# Fitting a nanobody to a PadR family regulator

How do you grip a surface where charged and polar side chains, comfortable in water, lie among small nonpolar patches? Each polar group you bury needs a new partner, and each patch needs a matching shape. That is the problem posed by our site, which spans helices, strands and loops of a PadR family transcriptional regulator from Streptomyces.

The target sequence: MTLATRAVVTALLARPTDEHYGLEIADAAGLPGGTIYPILIRLERLGWLESRWEDIDPQKEGRPPRRYYRFSEAGAQSATAALNKVDTNRQRRSSFRPQEGSA

The starting nanobody: EVQLVESGGGVVQPGGSLRLSCAASGFTISSHYLYWYRQAAGIERELIASIFSLGFTYYVDSVKGRFTISRDNSENTMYLQMNSLRAEDTGLYYCTAARYNSGRNFRSVTEYWGQGTLVTVSS

The predicted pose of the binder on its target:
Amino acid sequence: MTLATRAVVTALLARPTDEHYGLEIADAAGLPGGTIYPILIRLERLGWLESRWEDIDPQKEGRPPRRYYRFSEAGAQSATAALNKVDTNRQRRSSFRPQEGSA
Amino acid sequence: EVQLVESGGGVVQPGGSLRLSCAASGFTISSHYLYWYRQAAGIERELIASIFSLGFTYYVDSVKGRFTISRDNSENTMYLQMNSLRAEDTGLYYCTAARYNSGRNFRSVTEYWGQGTLVTVSS
């Protein structure tokens, strides 16, 4: 998991049940807006995110519909498991001691 | 009637511990995603800990290693164990429960909130 992908997942985990559009996610993750869509596409391909087009009348609203993303039902758990795996590896490298060695 | 009721808040000195409880009624927590949020005065609510239906946990960096989220499905209750408390942990603590509704493609989510329990860390 790249640093950029981790930043996106962390930003989404702050509001795990909310819908977000891409520029909102980029801002929350501290990423340039042009870098967000390949990450979102990959996360959706993994099945961690789902997306939809906003259901608006563009003429009434004066703008195009946005594409909203949110964790799929299993996605927040999968993303969390992946984050925990990275954090565990860092902690093991830094200071964690093996148990007594008994089987 | 669906309710989440937090308890266990109070006044504690820095370095102390508290255990918050979140008792659910009107639904069973076993299939829900459960969260603790906190809100300090003048600041937006922030998520601090999550426990998902399969038992995976997530913590924000500011509480990682000090706070532990857990649940007891037999008591229909979620907990937050808070150790090594600091002044910046002062705030109103809310529990929430969320489930994905039936359907396909971008399922809607039902989310329930408690009323909050106050934690004050001061000397």

All structures and binding outcomes here are computed, not measured. Residues are numbered sequentially along each chain, without an antibody numbering scheme.

Of the nanobody's binding loops, CDR2 faces the target's helices, CDR3 reaches its strands and loops, and CDR1 touches loop and helix residues. We compare each mutant with the baseline, the best design so far. Substitutions are always in the nanobody, and the residues they contact are the target's.

## 1. G55V and Y58D

We begin in CDR2, where G55 has no lasting contact and Y58 rests against the target's helical L13. The mutant scores far below the baseline. It has no reliable pose, so we can only infer why: aspartate may suit a leucine neighbor poorly, or valine may strain a loop shaped around glycine.

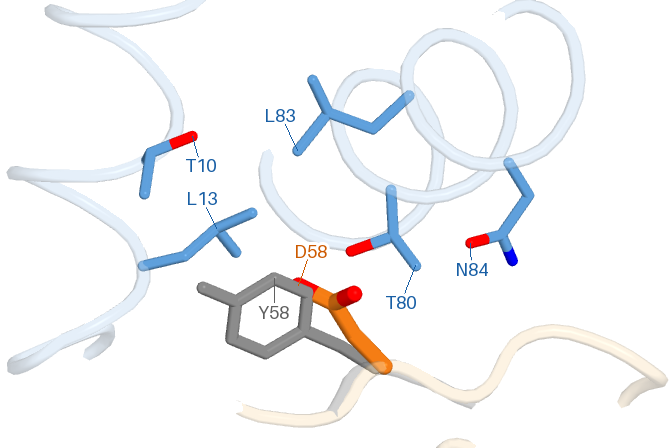
Y58D is overlaid on the baseline pose near target L13 and T80, with the old side chain gray, the new one orange and target residues blue. The close-ups each come from a single predicted structure, whose polar contacts are dashed; a bond that most other predictions lack is treated as absent in the text.

## 2. Y100G and E111R

In CDR3, Y100 hydrogen-bonds to the backbone of target F71 and S72 and lies against S72 and E73, while E111 hydrogen-bonds to T17. These substitutions are predicted to diminish binding greatly. No dependable pose emerges. Either removing the ring or reversing the charge could be responsible.

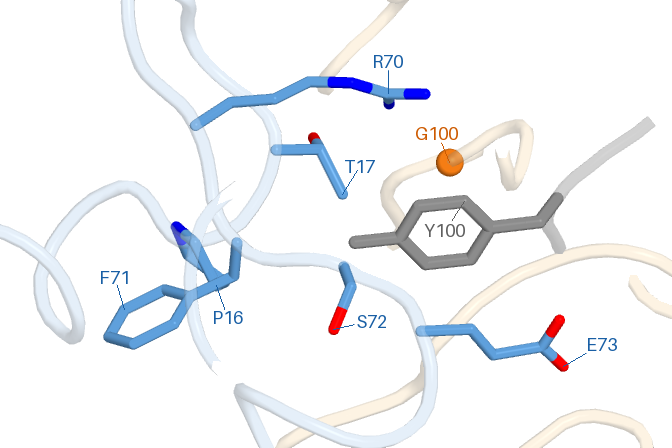
Y100G is shown beside target F71, S72 and E73.

## 3. T57L and R107Q

T57 in CDR2 grazes target T80 and N84. R107 in CDR3 forms a salt bridge with E73 and a hydrogen bond from its own backbone to R70. This mutant scores about level with the baseline, which we keep.

L57 finds no steady partner, but Q107 hydrogen-bonds to E73 and, through its backbone, to E50 and R70. Neutral hydrogen bonds may be able to stand in for the salt bridge.

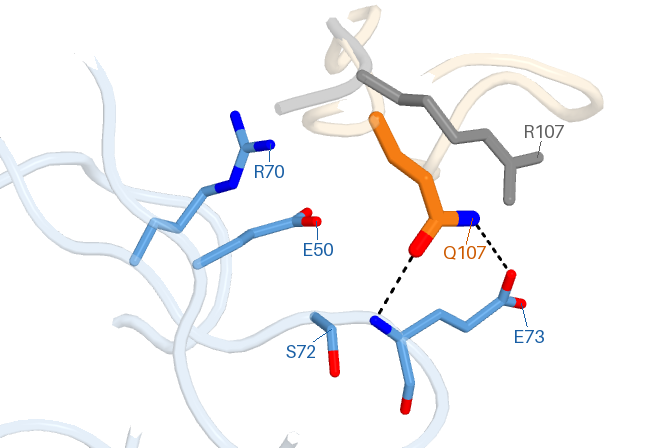
R107Q appears with target E50, R70 and E73.

## 4. S53T and F106Y

S53 in CDR2 hydrogen-bonds to the target's helical Q77. F106 in CDR3 lies across E19 and the strand residues E50, S51, R52, Y69 and R70, its backbone bonding to E50. The mutant scores far above the baseline, and we carry both substitutions forward.

T53 keeps the bond to Q77 and adds one through its backbone. Y106 occupies much the same patch but now hydrogen-bonds to E19. Giving that carboxylate a hydroxyl partner is a plausible gain, although threonine may also help by steadying CDR2.

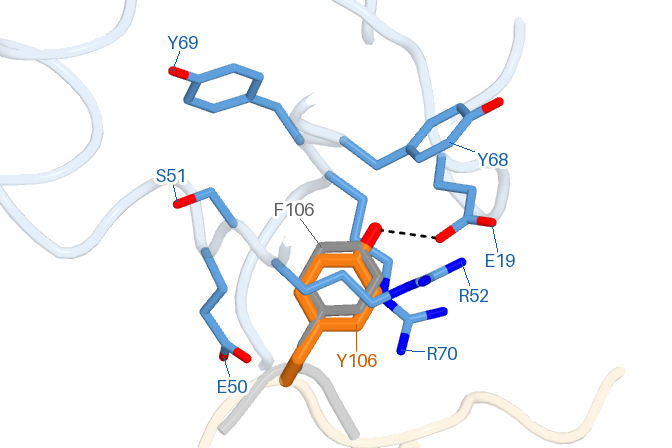
F106Y is shown among target E19, E50, R52 and R70.

## 5. F52S and Y58I

Now consider two CDR2 rings: F52 covers target A76, Q77 and T80, and Y58 meets L13. Replacing them is predicted to diminish binding sharply.

I58 still reaches L13, but S52 has no stable contact, the pose moves, and binder T53 loses its bonds to Q77. Serine is probably too small and polar to cover this helix face.

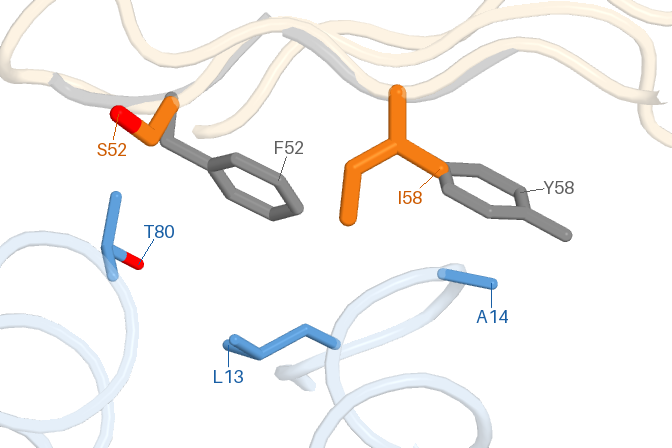
Y58I and F52S appear near target L13, A14 and T80, with the old binder overlaid on the new pose.

## 6. L54E and Y106F

L54 in CDR2 holds target Q77 through packing and a backbone hydrogen bond, and Y106 bonds to E19. The result scores below the baseline.

The nanobody shifts, with E54 only brushing Q77 and T80. F106 keeps its packing but cannot hydrogen-bond to E19. Either loss could account for the decline.

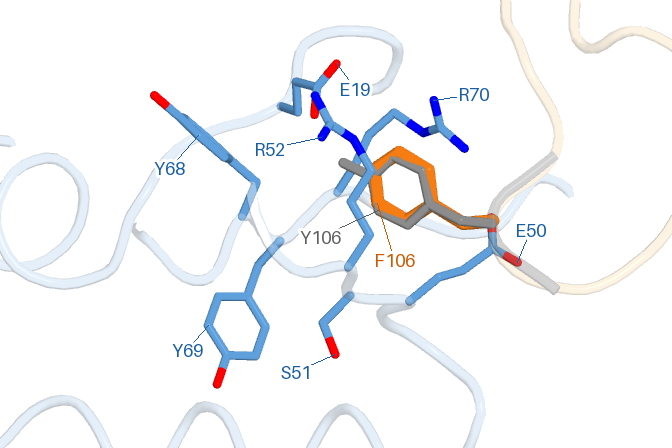
Y106F is drawn with target E19, E50, R52 and R70.

## 7. T57S and Y100D

In this baseline, the backbone of T57 bonds to target N84, while Y100 sits along F71, S72 and E73. The mutant scores far lower and cannot be placed reliably. Aspartate is the likelier culprit, being much shorter than tyrosine and bringing negative charge near E73, but we cannot exclude the serine.

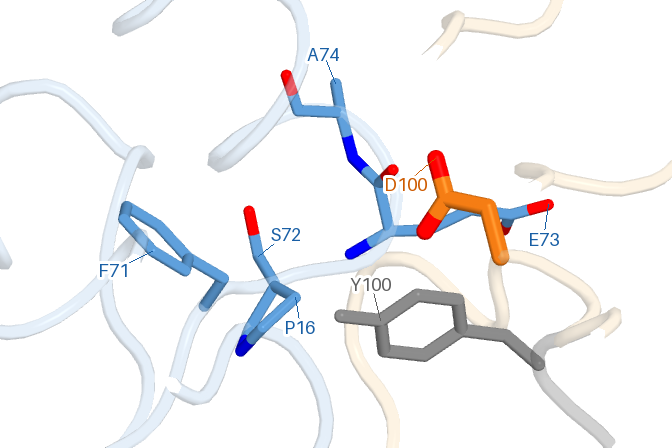
Y100D is overlaid on the baseline pose beside target F71, S72 and E73.

## 8. Y106N and V109A

Y106 spans the target's strand patch and bonds to E19, and V109, also in CDR3, leans on T17. Shrinking both is predicted to diminish binding by a large margin.

N106 makes no sustained contact, A109 merely skims T17 and R70, and the pose changes. The smaller side chains seem to offer too little surface to hold CDR3 in place.

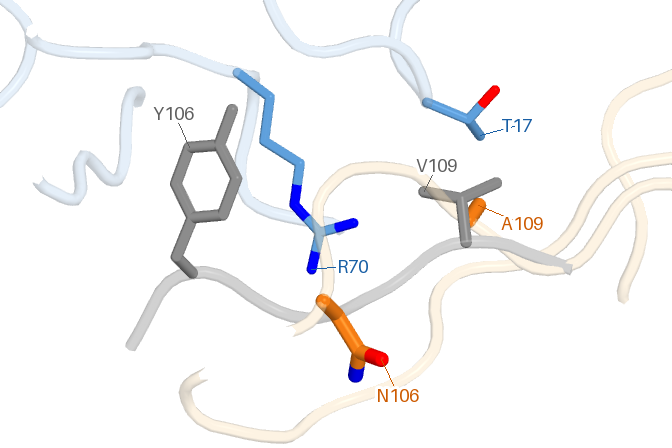
Y106N and V109A appear with target T17 and R70, with the old binder overlaid on the new pose.

## 9. N105S and Y106P

N105 in CDR3 hardly reaches target E50, whereas Y106 bonds to E50 through its backbone and to E19 through its hydroxyl. This pair scores below the baseline.

S105 gains a hydrogen bond to E50, but P106 only rests against E50 and R52. Proline has neither a hydroxyl nor a backbone NH, and the serine's bond may repay just part of that loss.

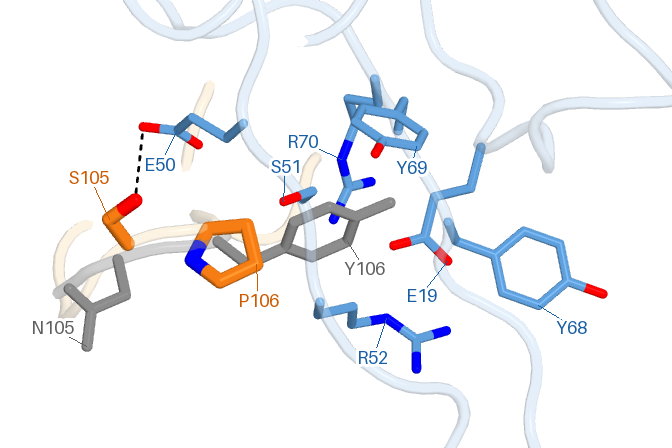
Y106P and N105S are shown near target E19, E50 and R52.

## 10. Y100L and E111L

Y100 bonds to the backbone of target F71 and S72, and E111 both bonds to and lies against T17. With leucine at each position, the mutant scores far below the baseline. Its placement is uncertain, but leucine side chains cannot supply those hydrogen bonds, which suggests that nonpolar bulk is not enough.

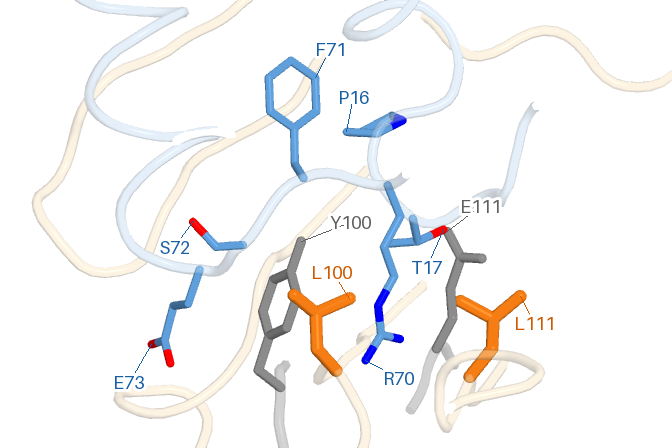
Y100L and E111L are drawn with target T17, F71, S72 and E73.

## 11. F52Y and Y106L

F52 covers target A76, Q77 and T80, while Y106 covers the strand patch and bonds to E19 and E50. These substitutions are predicted to diminish binding greatly.

Y52 retains the packing and adds a hydrogen bond to T80. L106 keeps some packing but bonds to neither E19 nor E50. That loss probably matters, though burying a hydroxyl at position 52 may carry its own cost.

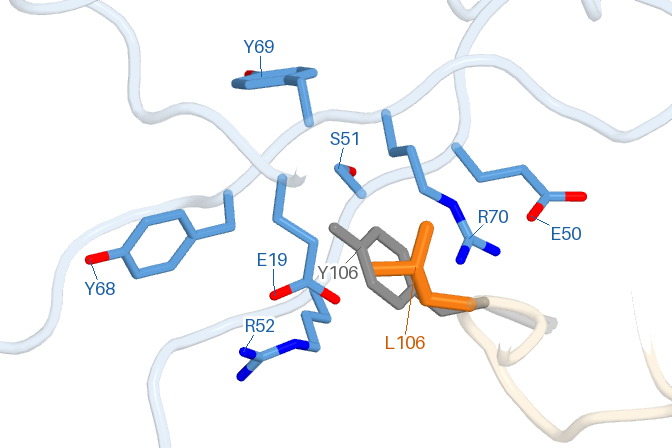
Y106L appears among target E19, E50, R52 and R70.

## 12. Y100H and Y106Q

Here we replace Y100, which bonds to the backbone of target F71 and S72, and Y106, which bonds to E19. The mutant scores far below the baseline, with no trustworthy pose. Histidine and glutamine can both form hydrogen bonds, so tyrosine's reach and broad ring may be what is missing.

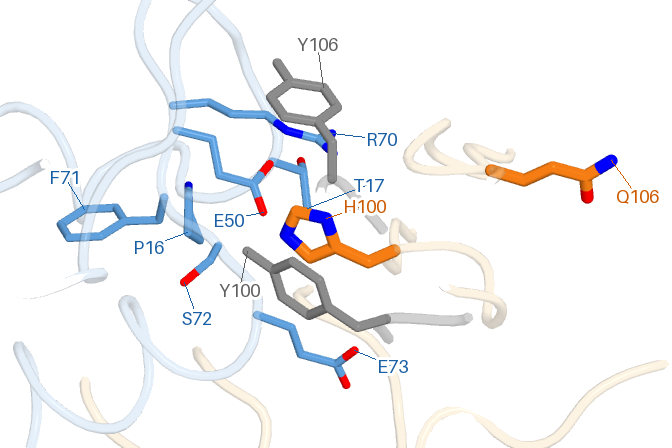
Y100H and Y106Q are shown with target E50, R70, F71 and S72.

## 13. Y106F and E111Q

Y106 donates a hydrogen bond to target E19, and E111 accepts one from T17. Together, the substitutions are predicted to diminish binding.

Q111 still bonds to T17, though with less packing. F106 still covers the strands but lacks the bond to E19. This points toward the hydroxyl, although the lost charge at position 111 could contribute.

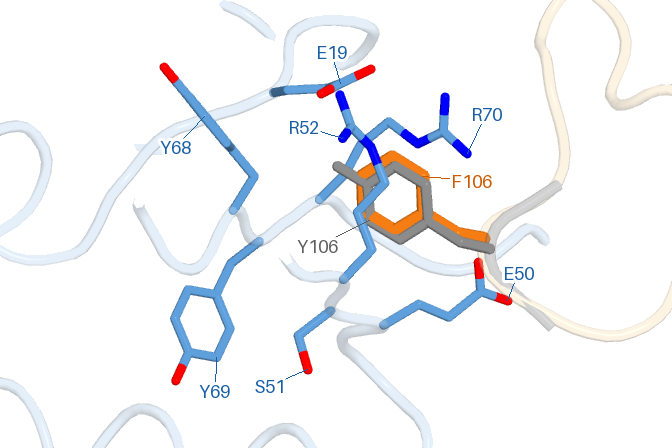
Y106F is shown against target E19, R52, Y69 and R70.

## 14. L54T and Y106L

L54 engages target Q77, and Y106 links E19 with the strand patch. We find that the mutant scores below the baseline.

In an altered pose, T54 has no persistent contact. L106 lies along the strands and makes a backbone bond to R70, but leaves E19. Packing on the strands apparently cannot make up for what is lost.

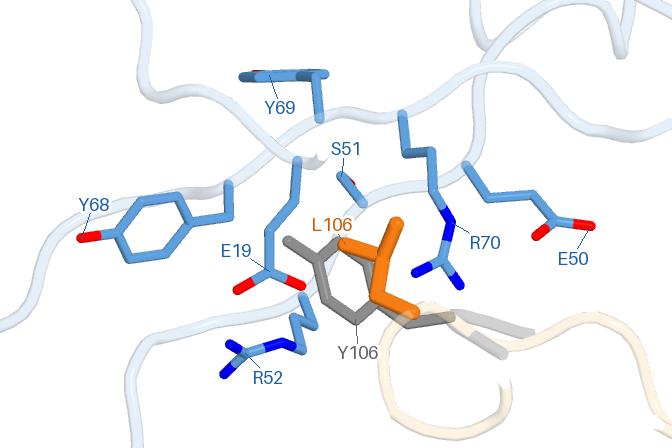
Y106L appears near target E50, R52, Y68 and R70, with the old binder overlaid on the new pose.

## 15. Y33E and F56I

Y33 in CDR1 hydrogen-bonds to the backbone of target E73, and F56 in CDR2 touches Q77 and A81. The pair is predicted to boost binding, and this mutant becomes the baseline.

I56 now contacts T80 as well, binder Y58 also reaches T80, and Y106 gains contact with Y68. Branched isoleucine may fit the helix more closely. Yet E33 only grazes A74, and binder T53 loses its side-chain bond to Q77, so the contacts do not explain any benefit from Y33E.

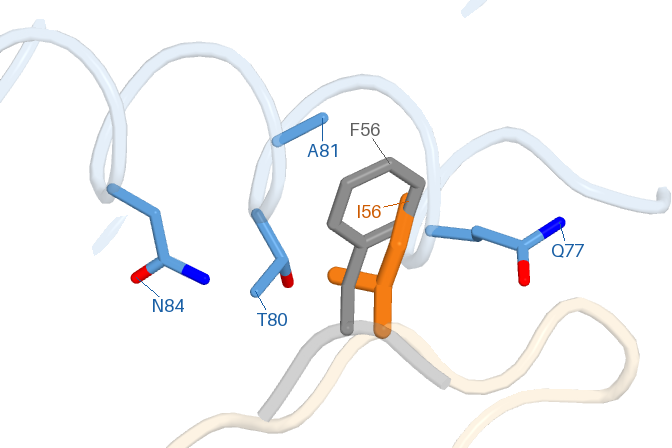
F56I is drawn beside target Q77, T80, A81 and N84.

## 16. I56F and Y106F

I56 sits on target Q77, T80 and A81, and Y106 bonds to E19. With phenylalanine restored at both positions, the mutant scores below the baseline.

Neither F56 nor binder Y58 now packs against T80, and F106 keeps its backbone bonds but loses the hydrogen bond to E19. Both the helix fit and the hydroxyl may be involved.

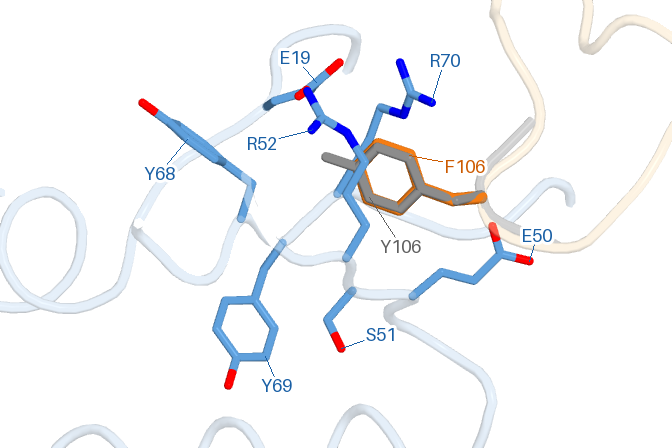
Y106F appears with target E19, E50, Y68 and R70.

## 17. I56L and Y100L

I56 covers target Q77, T80 and A81, while Y100 lies along F71, S72 and E73. Two leucines here are predicted to diminish binding steeply.

L56 touches the same residues, but L100 retains only packing with E73. Elsewhere, backbone bonds disappear from binder T53 and L54 to Q77, and from Y106 to E50. Y100 may help seat the whole interface, though L56 could also disturb CDR2.

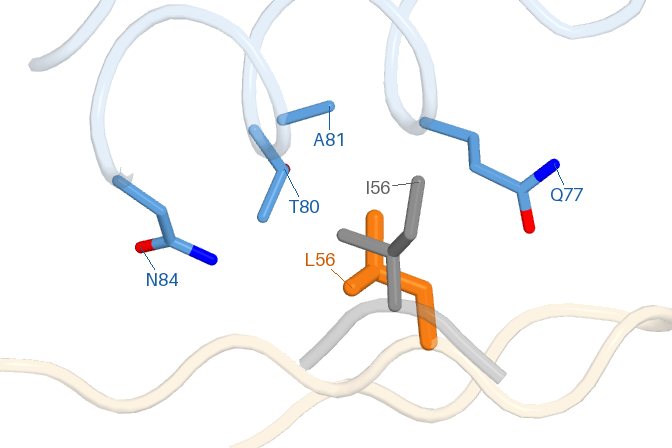
I56L is shown next to target Q77, T80 and A81.

## 18. L54Y and N105K

L54 nestles against target Q77 and bonds to it through the backbone, while N105 has only a glancing contact with E50. This mutant scores far below the baseline. Without a reliable pose, contacts cannot tell us why. Tyrosine might crowd the helix, or lysine might unsettle CDR3.

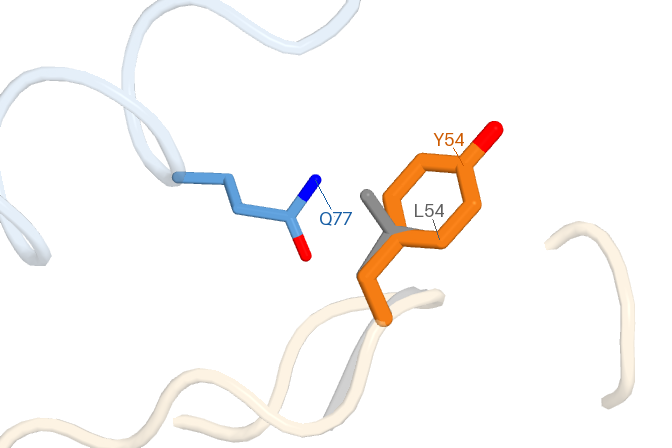
L54Y is overlaid on the baseline pose beside target Q77.

## 19. F52Y and Y106L

This pair returns on a baseline carrying E33 and I56. F52 still covers target A76, Q77 and T80, and Y106 still joins E19 to the strand patch. Again the mutant scores far lower, now without a dependable pose. Losing Y106 is a likely cause, but Y106L costs less when paired with L54T, so F52Y may add a penalty.

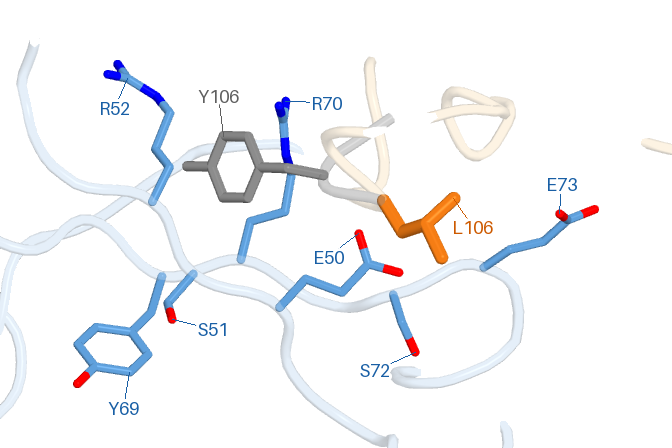
Y106L is overlaid on the baseline pose near target E50, R52 and R70.

## What this target wants from a binder

The best design is mutant 15, carrying Y33E, S53T, F56I and F106Y. It scores far above the starting nanobody, and its interface is predicted with confidence.

Its sequence: EVQLVESGGGVVQPGGSLRLSCAASGFTISSHELYWYRQAAGIERELIASIFTLGITYYVDSVKGRFTISRDNSENTMYLQMNSLRAEDTGLYYCTAARYNSGRNYRSVTEYWGQGTLVTVSS

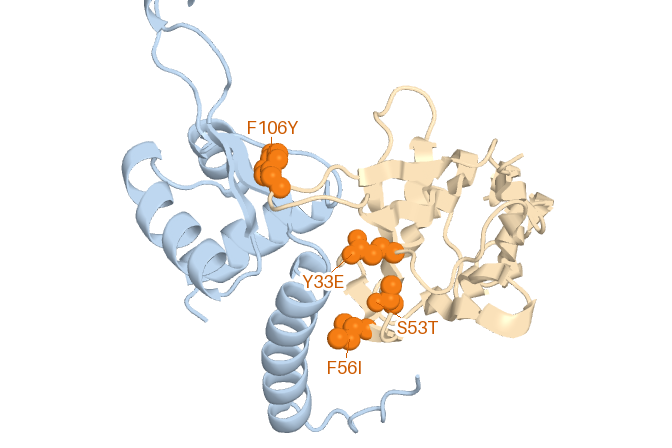
The final complex has the target in pale blue, the binder in pale orange and the side chains that differ from the start as orange spheres.

Because the substitutions come in pairs, what we say about any single position is an inference. In CDR3, the predictions favor tyrosines at 100 and 106, each combining broad packing with a well-placed hydroxyl. Y100 meets the backbone of target F71 and S72, while Y106 covers the strands and reaches E19. Every mutant that replaces either tyrosine scores lower. Position 107 appears more forgiving, with either arginine or glutamine engaging E73.

In CDR2, the predictions favor nonpolar side chains against the target's helices: F52, L54 and I56 around Q77 and T80, with the ring of Y58 on L13. Backbone hydrogen bonds from T53 and L54 to Q77, and from T57 to N84, accompany that packing.

Around these regions, binder Y35, L47, V109 and E111 cover the target's P16 and T17 loop, and framework E44 and K64 form salt bridges with target R15 and D87. Their individual worth is untested.

What the predictions disfavor is shortening the CDR3 tyrosines, removing their hydroxyls, or putting small polar or acidic side chains where CDR2 packs against the helices. Extra bulk at 52 or 54 shows no benefit either. They favor a close nonpolar fit on the helices, and rings that both pack and hydrogen-bond on the strands and loops.